Designing an antibody Fv against a Geodermatophilaceae N-acetyltransferase

The target is an N-acetyltransferase from Geodermatophilaceae, or possibly one domain of it: MRGVRGRRLPLRGAAGGHALGPGAGARAAGRSDPGPRRLVVTGPRLRVPTAADADRWSELFDDAAVMRFIGSGEVRDRPYYAGLVQRQQELAGATGLCLFSVVVDGEVVGFAGIHPWSHPWGPTGSLEAGWRLGRRFWGRGLATAAARAAVGLARERGVDRLVSMVHAENAASAAVARRLGMTPSALHRSPDGAPVQEFGLLLG

The starting Fv, numbered sequentially along each chain, is: VH: EVQLLESGGGLVQPGGSLRLSCAASGFTFERAGSSWVRQAPGKGLEWVSAILPDGSKTYYADSVKGRFTISRDNSKNTLYLQMNSLRAEDTAVYYCAKSDIRGTYWGQGTLVTVSS VL: DIQMTQSPSSLSASVGDRVTITCRASQSVFIFLNWYQQKPGKAPKLLIYAAKSLQSGVPSRFSGSGSGTDFTLTISSLQPEDFATYYCQQLYSAKSLTFGQGTKVEIK

Predicted starting complex, target first:
């Protein structure tokens, strides 16, 4: 049988692009080879979130492990995600970029995308690459694959710089940032005193 | 190269209707937000309406809300503006625009004149 | 609705002058601010996107600066072909993609 076994990568972080850095992530699974051995690689697909995705995001992120390094670590409610989706729709209509729903095999598994860092602390006004996947989709390389796709869309649209804001203890998300070719820059403190590492990427 | 071509403008009486079309090419239409912008004679640019890349949501300036309807057909790479209950103050050149973070690419515009 | 206030409304300058046009948003639009040039009878032309980024094919004498609420377009050495009206536009949200009122630049 096909032997893309077995490389289970460490937990990869994902982050919401709101308050703080990314949470845990995962990587995409490969698909079967067509003959001879041509695999159709089903990587994550990105699309603008729909209103229905608010329920799915709420379900995926109703998990303390997912939220551990995001804001206060609290799980958020359904109205919060409805508002977040609406903001992403508005941003996408204006810019072609947002926190996109990440779709794998017809299923939304989280979000990844480009959005403004809108907090008055840190790199205010920068565009941030962020990602967040449901916990059961971690360890599959999906966060890195989805974030790469989002960075590609930003490059196509002429974005010249990105940041990712990653809680300093979130090693999985820091690893995703490094796999994207990002390098650490300024270290910040959130209003709650949490250490947050800024990562930067120049896009040409 | 990005090309946007508006059509459907003309002279119409107050209370009448027109449908504008915009043919798009040179970019992936279904991945871009689209909008209509107008400019009355001798005046500045005024945003009229926007639509999400997949067509799932539409937005309107207060001055046209309830009278104008933006739509898109991604299979034909075409943006539409249905204008009903037209008023003299709707007289303008109407531009089709592609919107993304690199900003707005413009068509050449189509003139709508609302006059008795 | 985010109000965009552009100033001055018009100016006259000589070839070679440095020209500065400002645009202020009623609330933060972050970096989502574009500058356009429009010549009489023509469609607007993008000059600057994302506040500071120069569009391909636009001369380097044009530059943009600012973020948040206060933005500036600068022409470092005005040329005869720069006679036009200039507009800023915020692209913060598809709910409203408002423009400034415009600045007419006349060359003496």
């Amino acid at each position: 049988m096909r032997g893309v076994r077995g490389r289970r990568l460490p937990l990869r972080g994902a982050a919401g692009g709101h308050a703080l850095g990314p949470g845990a992530g995962a990587r995409a699974a490969g698909r079967s080879d067509p003959g001879p051995r041509r695999l159709v690689v089903t990587g994550p697909r990105l699309r603008v979130p729909t209103a229905a995705d608010a329920d799915r995001w709420s379900e995926l992120f109703d998990d303390a492990a997912v939220m551990r390094f995001i804001g206060s670590g609290e799980v958020r409610d359904r109205p919060y995600y409805a508002g977040l989706v609406q903001r992403q729709q508005e941003l996408a209509g204006a810019t072609g970029l947002c926190l996109f729903s990440v779709v794998v095999d017809g299923e939304v598994v989280g979000f990844a995308g480009i959005h403004p860092w809108s907090h008055p602390w840190g790199p205010t006004g920068s565009l941030e690459a962020g990602w967040r996947l449901g916990r059961r989709f971690w360890g599959r390389g999906l966060a890195t694959a989805a974030a790469r796709a989002a960075v590609g869309l930003a490059r196509e649209r002429g974005v010249d710089r990105l940041v990712s804001m990653v809680h300093a203890e979130n090693a999985a998300s820091a690893a995703v940032a490094r796999r994207l070719g990002m390098t650490p820059s300024a270290l910040h403190r959130s209003p709650d005193g949490a250490p947050v590492q800024e990562f930067g990427l120049l896009l040409g | 190269e990005v090309q946007l071509l508006e059509s459907g403008g003309g002279l119409v009486q107050p209370g009448g209707s027109l449908r504008l079309s915009c043919a798009a090419s040179g970019f992936t239409f279904e991945r871009a937000g689209s909008s209509w912008v107008r400019q009355a004679p001798g005046k500045g640019l005024e945003w009229v309406s926007a639509i999400l890349p997949d067509g799932s949501k539409t937005y309107y300036a207060d001055s046209v809300k309830g009278r104008f309807t933006i739509s898109r057909d991604n299979s034909k790479n075409t943006l539409y503006l249905q204008m009903n209950s037209l008023r003299a103050e709707d007289t303008a050149v109407y531009y089709c625009a592609k919107s993304d973070i690199r900003g707005t690419y413009w068509g050449q515009g189509t003139l709508v004149t609302v006059s008795s | 609705d985010i109000q965009m206030t552009q100033s001055p409304s018009s100016l006259s300058a000589s070839v070679g002058d440095r020209v500065t046009i400002t645009c202020r948003a009623s609330q933060s639009v972050f970096i989502f601010l574009n500058w356009y040039q429009q010549k009489p009878g023509k469609a607007p032309k993008l000059l600057i996107y994302a506040a500071k980024s120069l569009q391909s094919g636009v001369p380097s004498r044009f530059s943009g600066s600012g973020s948040g609420t206060d933005f500036t377009l600068t022409i470092s050495s005005l040329q005869p072909e720069d006679f036009a009206t200039y507009y800023c536009q915020q692209l913060y949200s598809a709910k409203s993609l408002t423009f400034g009122q415009g600045t007419k630049v006349e060359i003496k």

Every structure and every change in binding described here comes from a computational model judging predicted interfaces, and none has been measured.

The first design makes the replacement VH Y59T in CDR-H2, where the tyrosine rests against E90 on a target helix. The change is predicted to be severely damaging, and the starting Fv remains the parent sequence. The model cannot place the variant with confidence, so its contacts are unknown. Threonine may simply be too short to cover E90 as the ring does.

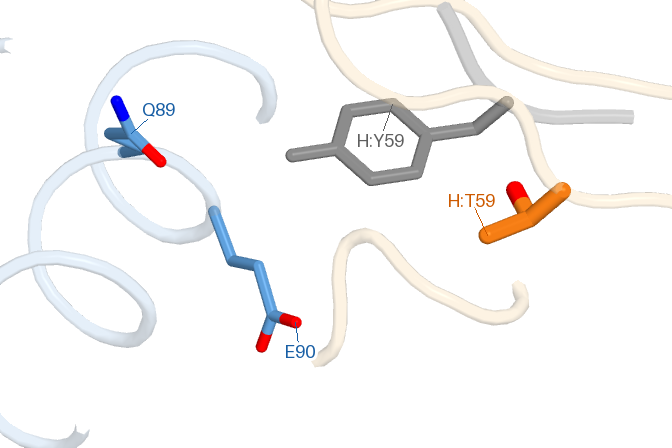
VH Y59T beside target Q89 and E90, with the old side chain in gray, the new one in orange and target residues in blue. Throughout, dashed lines are the polar contacts of just the one model drawn; the discussion ignores those that don't recur across predictions.

The next design pairs VL Y49R with VL K95S. Framework Y49 lies against target G158 and hydrogen bonds to its backbone, while K95 in CDR-L3 leans on target E90. The pair underperforms in silico and is dropped. R49 reaches the backbone of target E156 instead, S95 makes no lasting contact, and the Fv shifts, losing hydrogen bonds to target Q89 and T95. Removing a positive charge beside E90 and adding one near target R157 could both contribute.

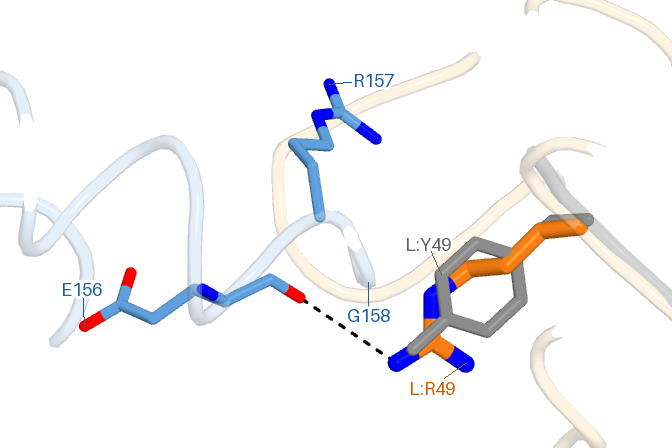
VL Y49R with target E156, R157 and G158, the old binder superimposed on the new pose.

VH R102Y and VL L91M come next. R102 in CDR-H3 packs against target R157 and G158, whereas VL L91 in CDR-L3 only grazes target A94 and T95. This variant is predicted to bind more weakly, so the parent sequence stands. Y102 lies on target E156 and R157, M91 is as marginal as the leucine, and VH K57 loses its hydrogen bond to target Q89. Arginine may suit the neighborhood of acidic E156 better, though the two replacements cannot be separated.

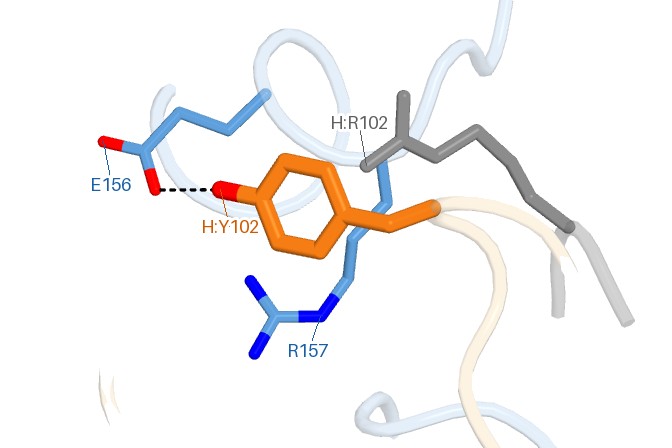
VH R102Y with target E156 and R157, the old binder superimposed on the new pose.

Another design combines VH Y59E, at the tyrosine covering target E90, with VL L91A, at the leucine skimming target A94 and T95. It underperforms badly in silico and is set aside. E59 brings a negative charge close to E90, A91 still makes little contact, and the pose moves at the cost of hydrogen bonds to target Q89 and T95. Charge repulsion is a likely contributor, as is losing the ring, given the result with threonine.

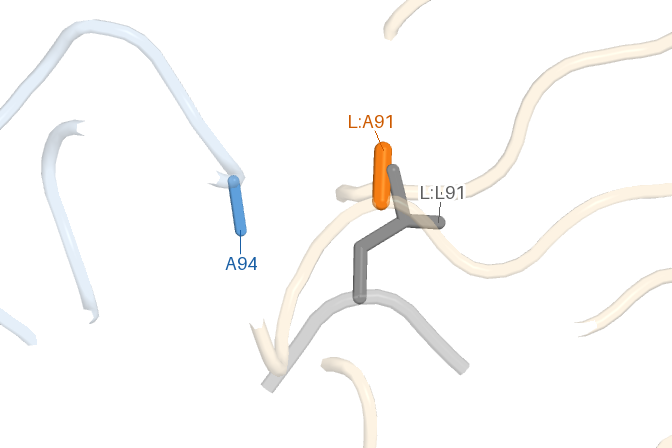
VL L91A near target A94.

VH D100T and VH R102D both alter CDR-H3, where D100 sits against target R157, and R102 against R157 and G158. Binding is predicted to be far weaker, and neither is kept. The Fv adopts a different pose, with the new residues just brushing the target's N-terminus, M1 to G3. The original charged pair probably helps locate the loop beside target E156 and R157.

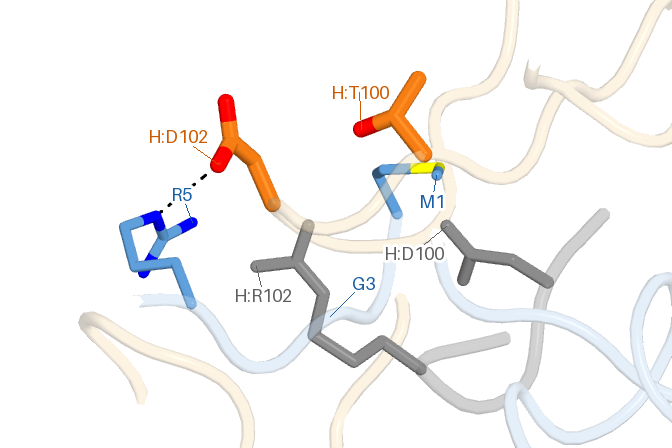
VH D100T and R102D with target M1, G3 and R5, the old binder superimposed on the new pose.

In CDR-L1, VL I31H replaces an isoleucine that packs on G125 and L127 of a target strand. It is predicted to be tolerated, with no real gain, and the parent sequence keeps isoleucine. Histidine hydrogen bonds to the G125 backbone, which plausibly offsets the lost nonpolar packing.

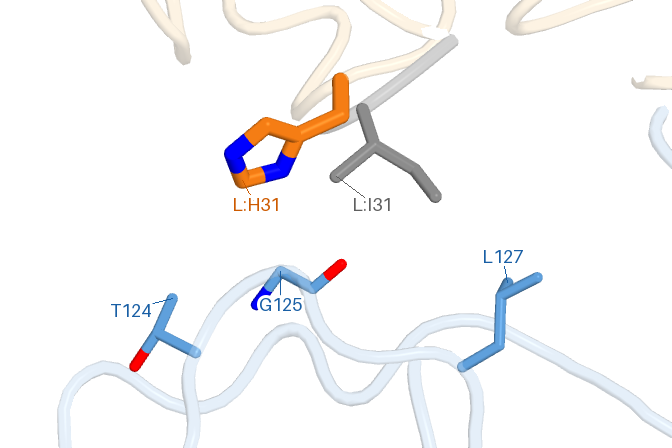
VL I31H beside target T124, G125 and L127.

The following design brings together VL L91F and VL K95R in CDR-L3. The leucine hardly reaches target A94 and T95, and the lysine rests on target E90. The combination outperforms in silico and becomes the parent sequence. F91 packs against T95, R95 adds a salt bridge to its packing on E90, and VL Y92 picks up target R87. Fuller packing and better charge pairing are both reasonable explanations, and either could dominate.

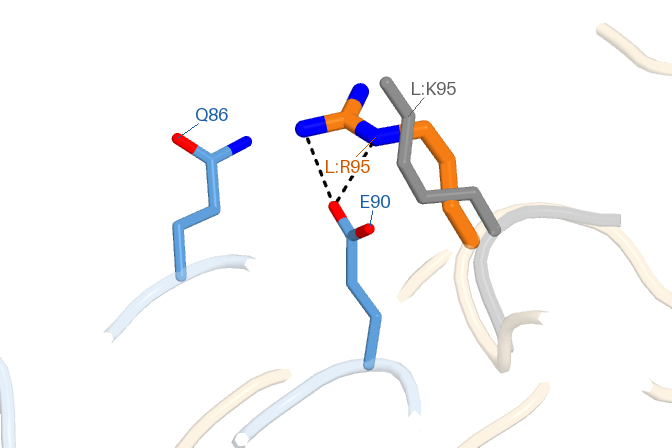
VL K95R with target Q86 and E90.

VH S99N changes a CDR-H3 serine that lies against target A94. This replacement is predicted to be advantageous and is carried forward. Asparagine keeps the A94 contact and hydrogen bonds to the backbone of target G93. VH R102 also gains a hydrogen bond to the backbone of target R157, while VH D100 stops packing there. The longer amide side chain seems to reach a backbone group that serine cannot.

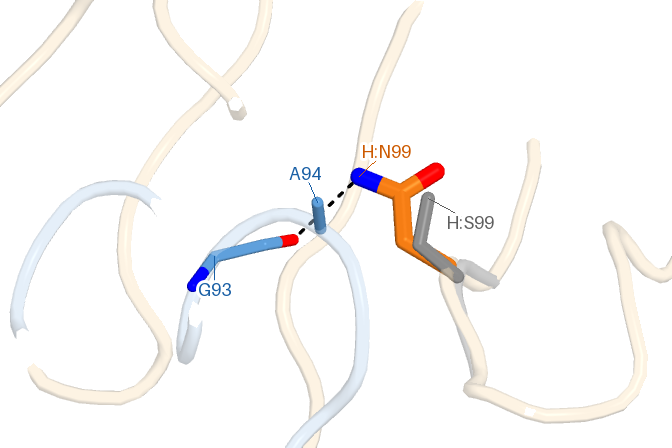
VH S99N beside target G93 and A94.

VH S34T in CDR-H1 is then paired with framework VL Y49D. In the current parent sequence, neither old residue holds a consistent contact with the target. The design is predicted to bind more tightly, and both replacements are retained. D49 forms a salt bridge with target R157, while T34 makes no stable contact. Charge complementarity is the more evident explanation, and fits the earlier result with arginine at VL 49, but an indirect effect of T34 remains possible.

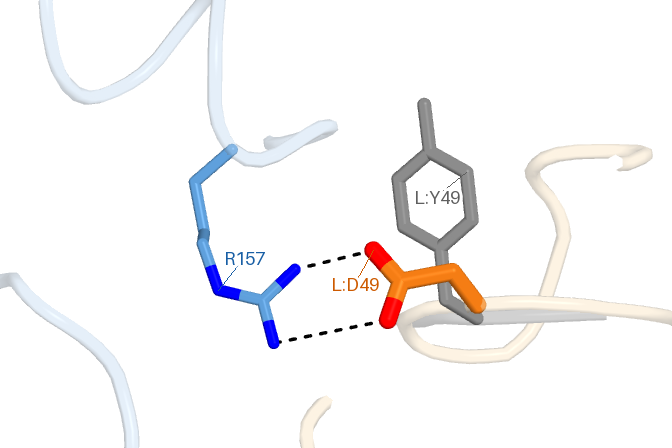
VL Y49D with target R157, the old binder superimposed on the new pose.

The next pair is VL S53A and VL F91Y. S53 in CDR-L2 lightly touches target G158, and F91 now packs against both target T95 and R157. The model finds the pair strongly damaging, and the parent sequence is unchanged. A53 loses contact, while Y91 keeps its packing and adds a hydrogen bond to R157. However, the Fv shifts: VL A94 loses its backbone hydrogen bond to target E90, and VH N99 leaves target A94. Accommodating the hydroxyl may pull the binder off this helix, although S53A could share responsibility.

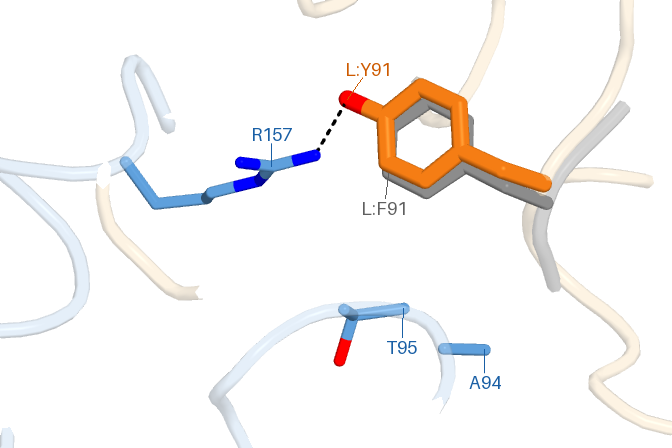
VL F91Y among target A94, T95 and R157.

VH N99G and VL L97I both concern target A94, on which the asparagine packs and which the CDR-L3 leucine only grazes. Predicted binding is much weaker, and the design is discarded. No reliable pose emerges, so the contacts offer no explanation. Glycine removes the side chain and may loosen CDR-H3, but the isoleucine's part is unknown.

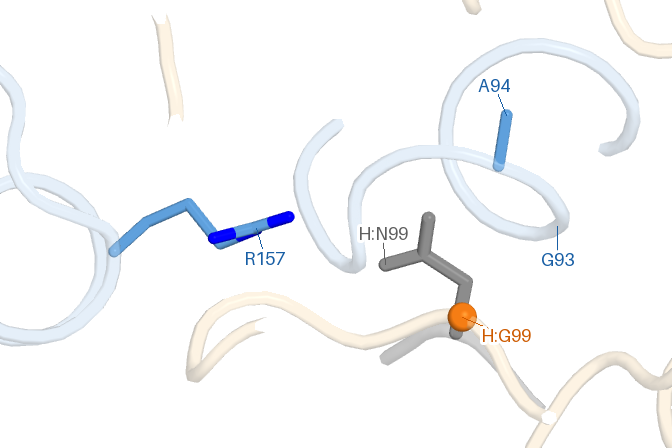
VH N99G with target G93, A94 and R157, the variant superimposed on the earlier pose.

Another design makes the replacements VH L52F and VL Y92L. L52 in CDR-H2 contacts target Q89, and Y92 in CDR-L3 lies on target P116. It underperforms in silico and is not pursued. F52 spreads across Q89 and E90, but L92 makes only glancing contact with target L91, A94, T95 and P116. Aromatic rings pack well against proline, so losing that arrangement may outweigh anything F52 adds.

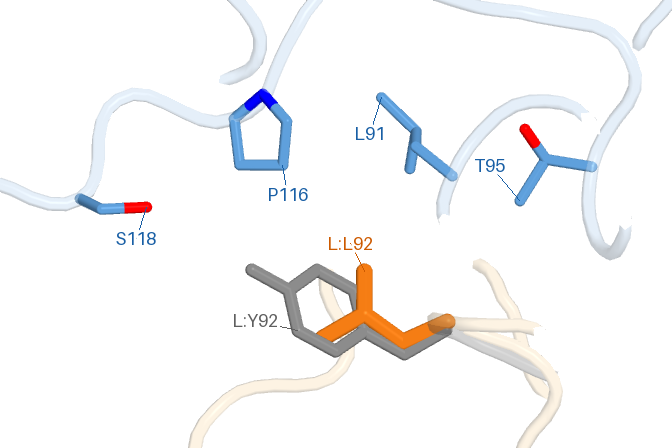
VL Y92L near target L91, T95, P116 and S118.

VL F91T, on its own, replaces the ring that packs on target T95 and R157. The predicted effect is neutral, and phenylalanine stays. Threonine scarcely touches those residues, and VL A94 loses its backbone hydrogen bond to target E90, but VH D54 and S56 gain hydrogen bonds to target Q89. These may compensate. Evidently the ring is dispensable in the model, which cautions against crediting it for the earlier gain alongside K95R.

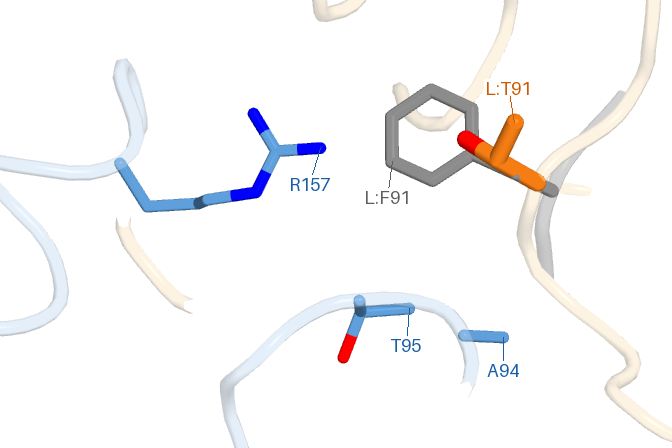
VL F91T among target A94, T95 and R157.

VL D49E is combined with VL S93N. The aspartate forms the salt bridge to target R157, and the CDR-L3 serine makes slight contact with target E90 and A94. The variant is predicted to bind more weakly, leaving the parent sequence in place. E49 preserves the bridge and N93 just brushes target A94, but the pose shifts and VL A94 loses its hold on target E90 and G93. Either longer side chain might nudge the Fv out of position.

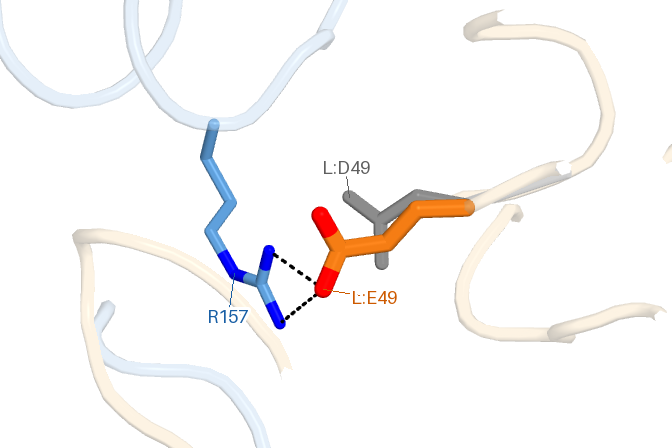
VL D49E with target R157.

The best design overall carries VH S34T and S99N with VL Y49D, L91F and K95R. It is predicted to bind far more tightly than the starting Fv, with a confidently modelled interface: VH: EVQLLESGGGLVQPGGSLRLSCAASGFTFERAGTSWVRQAPGKGLEWVSAILPDGSKTYYADSVKGRFTISRDNSKNTLYLQMNSLRAEDTAVYYCAKNDIRGTYWGQGTLVTVSS VL: DIQMTQSPSSLSASVGDRVTITCRASQSVFIFLNWYQQKPGKAPKLLIDAAKSLQSGVPSRFSGSGSGTDFTLTISSLQPEDFATYYCQQFYSARSLTFGQGTKVEIK

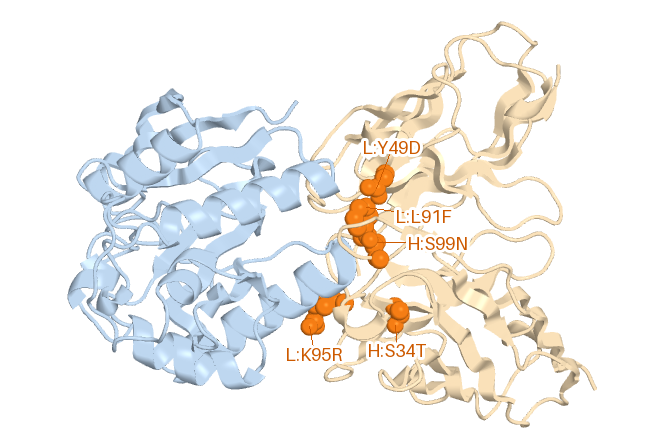
The whole final complex, with the target in pale blue, the binder in pale orange and side chains that differ from the start as orange spheres.

The predictions favor a binder that holds the target helix from Q89 to T95 while matching the charges around R157. Target E90 is best met by tyrosine at VH 59, arginine at VL 95 and a backbone hydrogen bond from VL A94. Asparagine at VH 99 suits target A94, while VL 91 accepts phenylalanine or threonine. Across the site, VL D49 pairs with target R157, VH R102 with target E156 and VL K52 with target D160. Nonpolar and aromatic side chains supply the packing: VH I101 on target L97 and L153, VL F30 and F32 around target L127, and VL Y92 on target P116.

The model argues most directly against shortening VH Y59 to threonine. From paired replacements, it also suggests avoiding an acid beside target E90, arginine at VL 49, tyrosine at VL 91, glycine at VH 99, leucine at VL 92 and loss of the charged pair in CDR-H3. An added hydrogen bond or a preserved salt bridge does not guarantee a predicted gain when the Fv shifts and gives up contacts along the helix.